# A minibinder against a PTS EIIB type-2 domain

The surface this binder covers combines a glycine- and serine-containing loop, the helix that follows it, and a neighbouring patch rich in methionine, proline and leucine. It belongs to a PTS EIIB type-2 domain-containing protein from Eubacteriales, and the 94-residue minibinder lays a β-sheet across it. All structures and outcomes here are computed predictions of the interface, not measurements.

Target sequence: MKRVIIACGSGIATSTIICNGVEKLLEEHGIAHQIVQCSLSEVASQTDNADLIVSSMPIGQDFGIPKVVGMAFLTGIGMEKVKEDILKALA

Starting binder: SNYEVILLAKEVFEYEGKNVTIMEFQIAKNLYAIVIAEEGYPPLIKFLIIENGKIVKEKIYPEKKPLSEEEAIEKLKEKVDNSKELQEVLKKYQ

Predicted structure:
Amino acid sequence: MKRVIIACGSGIATSTIICNGVEKLLEEHGIAHQIVQCSLSEVASQTDNADLIVSSMPIGQDFGIPKVVGMAFLTGIGMEKVKEDILKALA
Amino acid sequence: SNYEVILLAKEVFEYEGKNVTIMEFQIAKNLYAIVIAEEGYPPLIKFLIIENGKIVKEKIYPEKKPLSEEEAIEKLKEKVDNSKELQEVLKKYQ
Repeated sequence: MKRVIIACGSGIATSTIICNGVEKLLEEHGIAHQIVQCSLSEVASQTDNADLIVSSMPIGQDFGIPKVVGMAFLTGIGMEKVKEDILKALA
Repeated sequence: SNYEVILLAKEVFEYEGKNVTIMEFQIAKNLYAIVIAEEGYPPLIKFLIIENGKIVKEKIYPEKKPLSEEEAIEKLKEKVDNSKELQEVLKKYQ
């Protein structure tokens, strides 16, 4: 069971698009997962037993787990690299 | 139809050497727009129309200067007003 934090600003649709993209990727690869959506300010309180952070924008703080910027789910640019980075982080 | 384009969120940050602005707007219940602007060379603006959490339209716009919130709203209204498909979507949620 992989626990993935989706961290975005205050945007509802932005968060939903990134979350759906991550869920689709993980389902396609048969990865059992649990999604936690939170704001950027809440990330530090959610990192216990978390395996990955996917965010709408870069996060400077180090939480001791991998971080991936998921803007490609919005733009469609660099999607293969982002998907590869996510899968490697959860390997 | 009568509708308003309401700014819900704006994020400005640097990513991979470019200044990026992401703006999110609500057009109707379950109908949103995301405007993504990358400042740099080449500059790009991407408009996304989101219905029920899914991208249903997208358009890339070459743009040579930053887009203000008011300019983004104006462009979104123009796209909605001139699209029979989006007008039909608006009727669904109004």

Each candidate is made from, and compared with, the best design so far, which we call the template.

## 1. Position 46

With K to R at position 46, predicted affinity rises. The binder's lysine, on strand 4, lies against target T75 and hydrogen-bonds to its backbone. Arginine gives up that bond but touches both T75 and I77, so its greater reach may help in this setting. R46 enters the template.

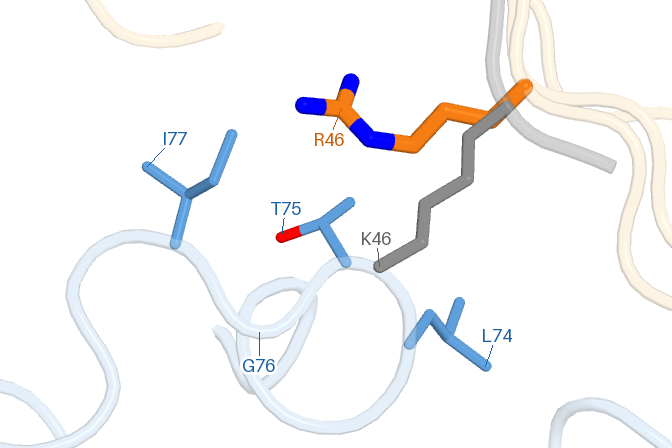
K to R at binder position 46 near target L74, T75, G76 and I77, with the old side chain gray, the new one orange and target residues blue. Each close-up shows one of several predicted models, with close polar atoms joined by dashes; only those that persist from model to model count as bonds in the text.

## 2. Positions 9 and 50

A to G at position 9, together with I to E at position 50, leaves predicted binding about the same. On strand 1, alanine's contact with target S10 gives way to a hydrogen bond between the backbones. On strand 4, glutamate loses the isoleucine's nonpolar contacts with target A13 and I17. Meanwhile, binder E11 gains hydrogen bonds to target G9 and S56. Gains and losses may cancel, and the template stays.

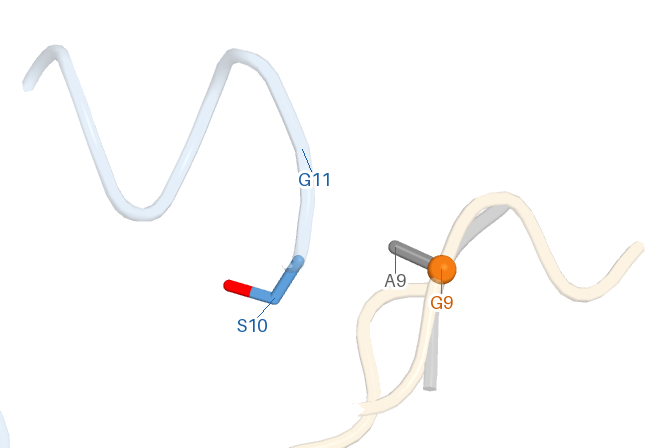
A to G at binder position 9, beside target S10 and G11.

## 3. Position 31

Changing L to F at position 31 gives a better predicted binder. Neither side chain makes steady contact with the target from this site on strand 3, so any effect is presumably indirect. Binder E11 gains a hydrogen bond to the backbone of target S10, binder Y41 reaches target I77, and binder R46 shifts from target T75 and I77 toward I17. The contacts offer no clear explanation, but F31 is carried forward.

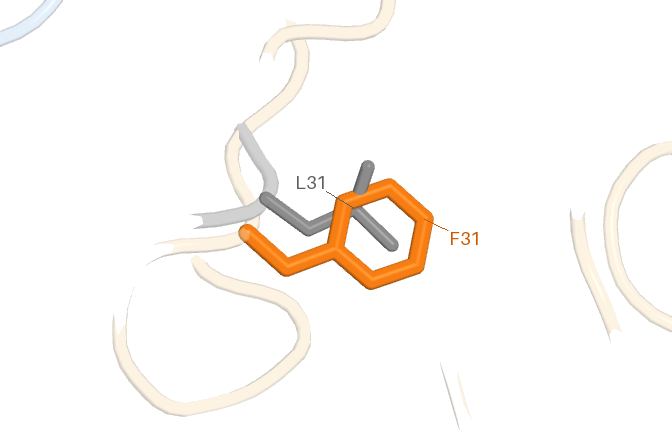
L to F at binder position 31, with no target residue close enough to draw.

## 4. Position 24

The candidate with E to R at position 24 is predicted to bind worse. From strand 2, the binder's glutamate hydrogen-bonds to the backbone of target I12, A13 and T14. Backbone NH groups at the start of a helix lack their usual partners and suit a carboxylate well. Arginine, a positively charged donor, cannot fill that role and bonds to the backbone of target S10 instead. Losing this helix cap probably explains the result, and E24 stays.

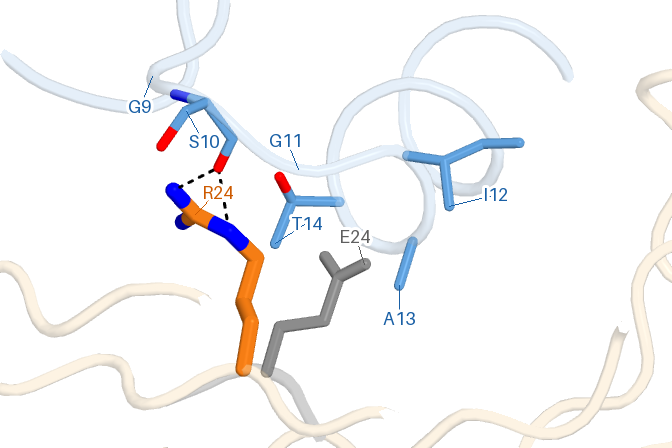
E to R at binder position 24, beside the target stretch from G9 to T14.

## 5. Position 36

I to S at position 36 is predicted to be tolerated, with no gain. Isoleucine on strand 3 rests against target L74, whereas the small, polar serine only grazes L74 and T75. New contacts from binder I34 to target I17 and from binder E38 to target I77 may compensate. The template keeps I36.

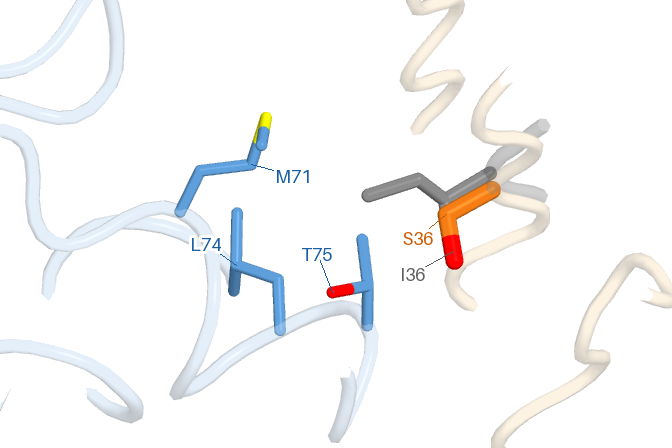
I to S at binder position 36, near target M71, L74 and T75.

## 6. Positions 32 and 46

Predicted affinity falls when Y to H at position 32 is combined with R to K at position 46. The binder's tyrosine covers target I12 and A13, while the smaller histidine retains only A13. In this template, arginine touches target I17 and hydrogen-bonds to the backbone of F73 and L74; lysine bonds to the backbone of T75 instead. Either loss could contribute, and neither mutation is kept.

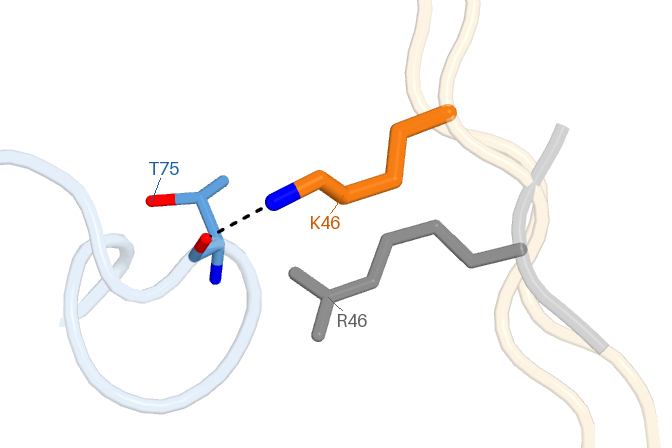
R to K at binder position 46 near target T75, with the old binder laid onto the new pose.

## 7. Position 11

E to L at position 11 makes little difference to predicted binding. The binder's glutamate, on strand 1, hydrogen-bonds to target G9, S10 and S56. Leucine cannot make those bonds, yet still fits against target G9, S10 and M57. Perhaps the bonds only just repay the cost of taking a carboxylate out of water. E11 remains.

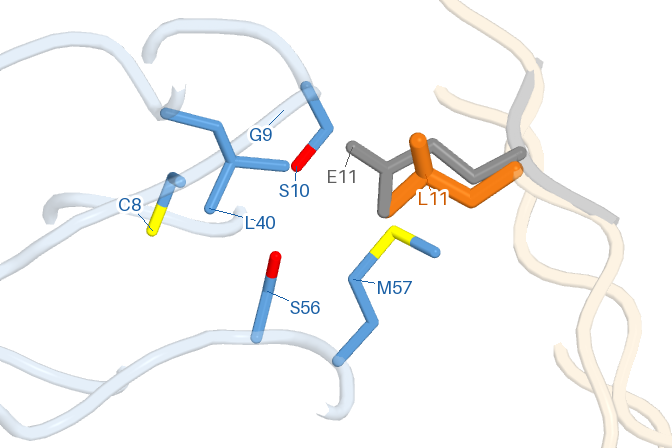
E to L at binder position 11, among target G9, S10, S56 and M57.

## 8. Position 22

With I to K at position 22, predicted affinity holds steady. Isoleucine on strand 2 only brushes the target in this template, while lysine reaches a hydrogen bond with target T14. Placing a charge in the interface may cost as much as that bond returns. The template is unchanged.

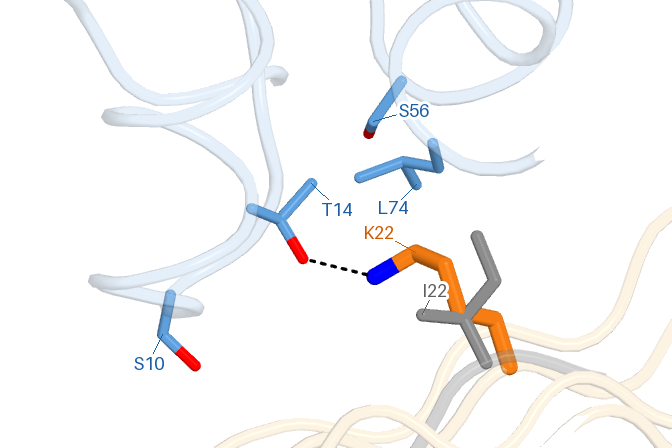
I to K at binder position 22, near target S10, T14, S56 and L74.

## 9. Position 15

The candidate with Y to L at position 15 is predicted to bind about as well as the template. Tyrosine on strand 1 spans target P58, V69 and M71. Leucine loses P58 but keeps the other two, which suggests that a smaller hydrophobic side chain suffices here. Y15 is retained.

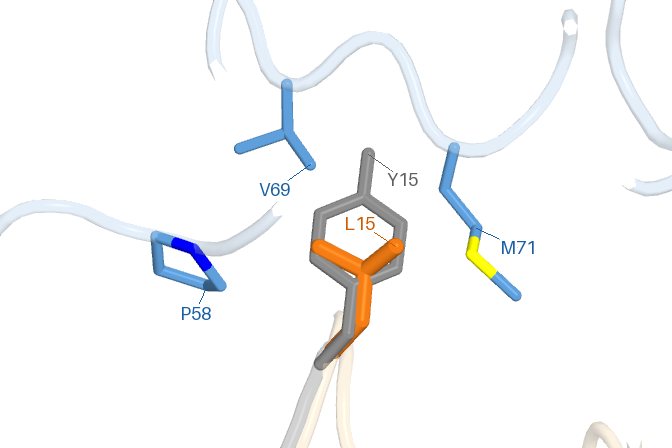
Y to L at binder position 15, facing target P58, V69 and M71.

## 10. Position 13

F to L at position 13 produces a far poorer predicted binder. Both side chains meet target M57, P58 and M71 from strand 1, so the identity of their partners does not explain the drop. A broad aromatic face probably fits between the methionines and proline more closely than branched leucine does. Neighbouring binder Y15 also loses its contact with target P58. F13 stays.

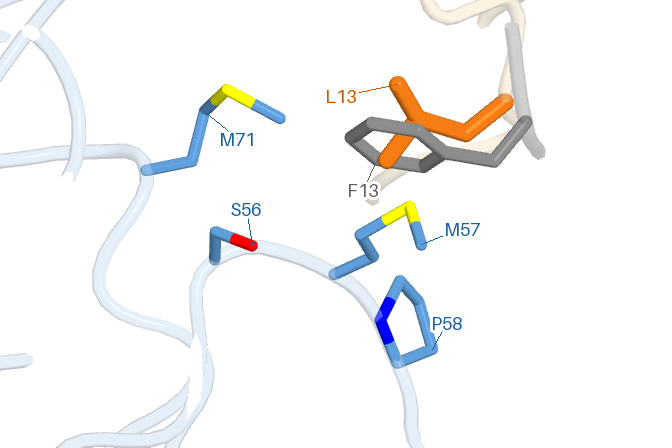
F to L at binder position 13, against target S56, M57, P58 and M71.

## 11. Positions 24 and 38

Pairing E to D at position 24 with E to L at position 38 is predicted to be advantageous. Aspartate preserves the hydrogen bonds to the backbone of target I12, A13 and T14, and adds one to the T14 side chain. On strand 3, leucine settles against target M71 and I77, nonpolar residues that glutamate scarcely reached. Binder L8 also picks up contacts with target S10 and I12. Both mutations make chemical sense, though neither can take the credit alone, and both join the template.

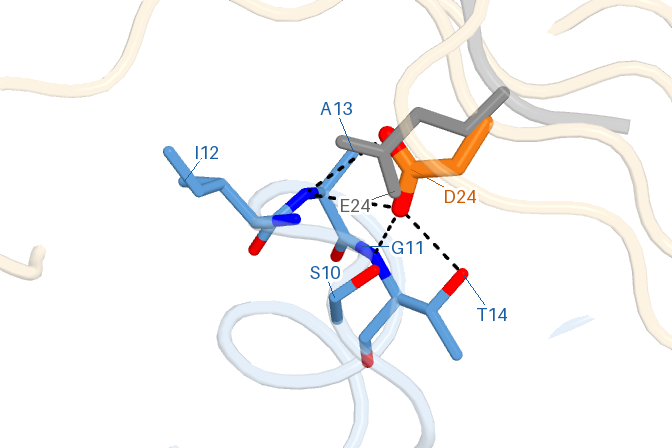
E to D at binder position 24, beside target G11, I12, A13 and T14.

## 12. Position 34

I to L at position 34 has no appreciable effect on predicted affinity. Isoleucine on strand 3 contacts target A13, I17 and L74, while leucine keeps only L74. Binder I50 gains a contact with target I12, so the hydrophobic surface seems able to absorb the change in shape. I34 is kept.

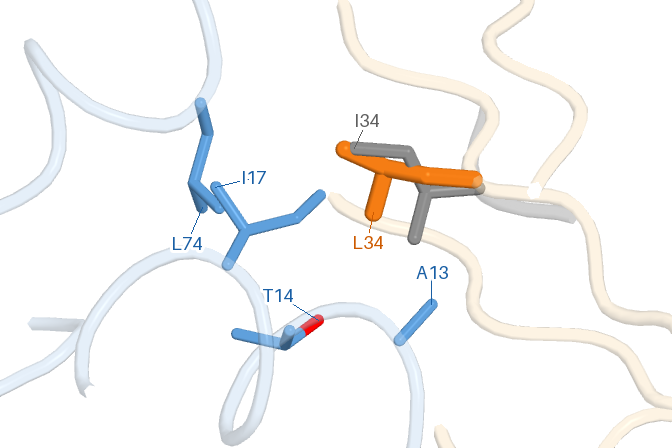
I to L at binder position 34, near target A13, T14, I17 and L74.

## 13. Position 54

Predicted binding is essentially unchanged by K to Q at position 54. The binder's lysine, on strand 5, forms a salt bridge with target E23; neutral glutamine makes only glancing contact with N20 and E23. Salt bridges at an interface edge compete with water, which may be why this one seems dispensable. The template keeps K54.

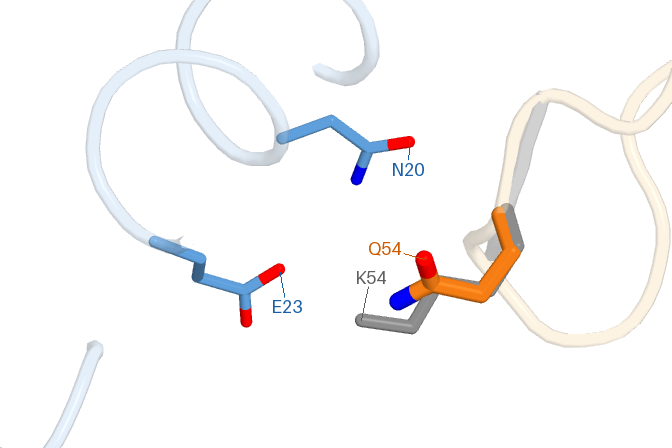
K to Q at binder position 54, near target N20 and E23.

## 14. Position 48

L to I at position 48 is neutral for predicted binding. Both side chains lie against target A13 and I17 from strand 4, and binder Y32 gains a contact with target A13. This stretch of helix appears to accept either branching pattern. L48 remains.

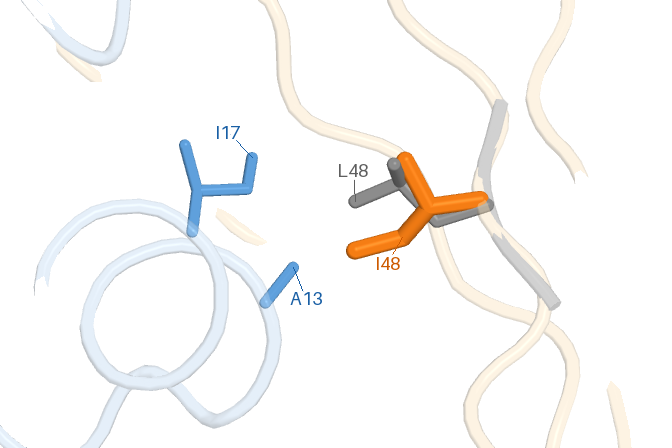
L to I at binder position 48, against target A13 and I17.

## 15. Positions 34 and 38

I to L at position 34 plus L to N at position 38 yields neither a better nor a poorer predicted binder. This time binder L34 keeps target A13 and I17 and loses L74. Asparagine largely gives up the contacts that binder L38 makes with target M71 and I77. That tolerance hints that D24 mattered more in candidate 11, although the accompanying mutation prevents a clean test. Neither change is adopted.

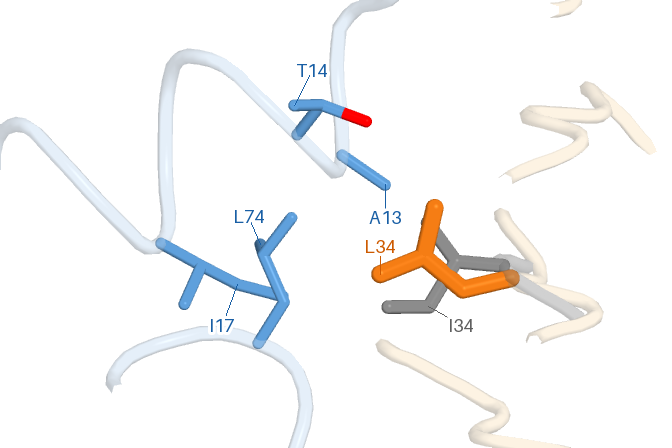
I to L at binder position 34, with target A13, T14, I17 and L74.

## 16. Position 15

With Y to F at position 15, predicted affinity stays level. Phenylalanine preserves the contacts with target P58, V69 and M71, so the hydroxyl apparently adds little. As with leucine, nonpolar coverage seems to be enough. Y15 stays.

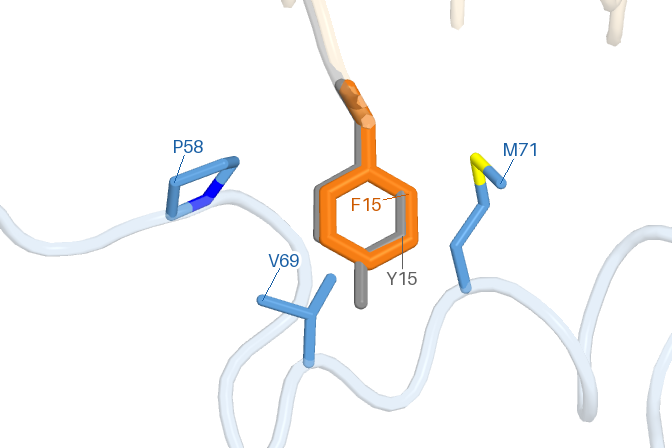
Y to F at binder position 15, facing target P58, V69 and M71.

## 17. Position 46

R to K at position 46 is predicted to be tolerated. Lysine keeps the hydrogen bond to the backbone of target L74, but loses arginine's bond to F73 and its contact with I17. Arginine's advantage in candidate 1 therefore seems to depend on its surroundings. The result also points toward H32 as the liability in candidate 6, though that template was different. R46 is retained.

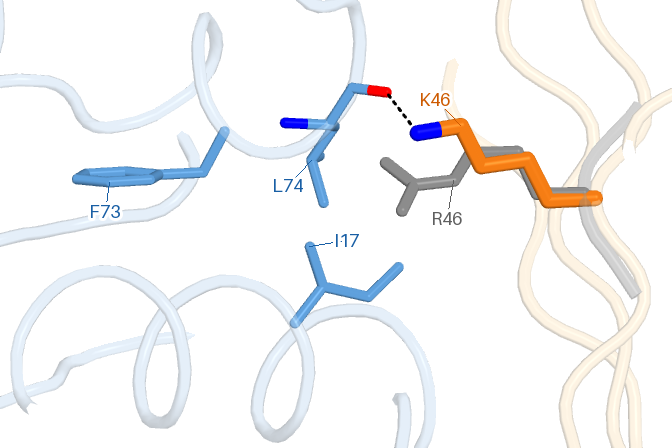
R to K at binder position 46, near target I17, F73 and L74.

## The final design

The best design is candidate 11, which carries D24, F31, L38 and R46. It is predicted to bind far better than the starting binder, and its interface is modelled with confidence.

Final binder: SNYEVILLAKEVFEYEGKNVTIMDFQIAKNFYAIVIALEGYPPLIRFLIIENGKIVKEKIYPEKKPLSEEEAIEKLKEKVDNSKELQEVLKKYQ

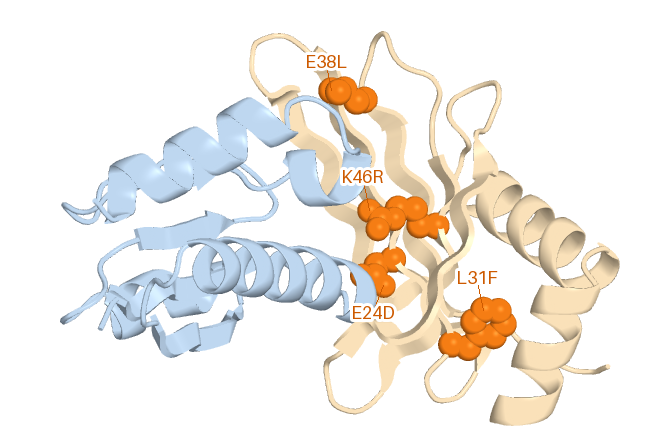
The final complex, with the target pale blue, the binder pale orange and side chains that differ from the start as orange spheres.

## What this target wants

The predictions favor two anchors. One is phenylalanine at binder position 13, against target M57, P58 and M71. The other is a carboxylate at binder position 24, capping the target helix at I12, A13 and T14; the best design uses aspartate.

Around these, the modelled interface relies on forgiving hydrophobic coverage. Binder position 15 accepts Y, F or L, and positions 34 and 48 accept I or L. The predictions also support keeping Y32 beside target I12, a basic residue at binder position 46 to bond with the backbone around target L74, and F31 away from the interface. Individual polar contacts from binder positions 11, 22 and 54 bring little predicted benefit.

The changes to avoid, on these predictions, are leucine at binder position 13, arginine at 24, and histidine at 32 combined with lysine at 46.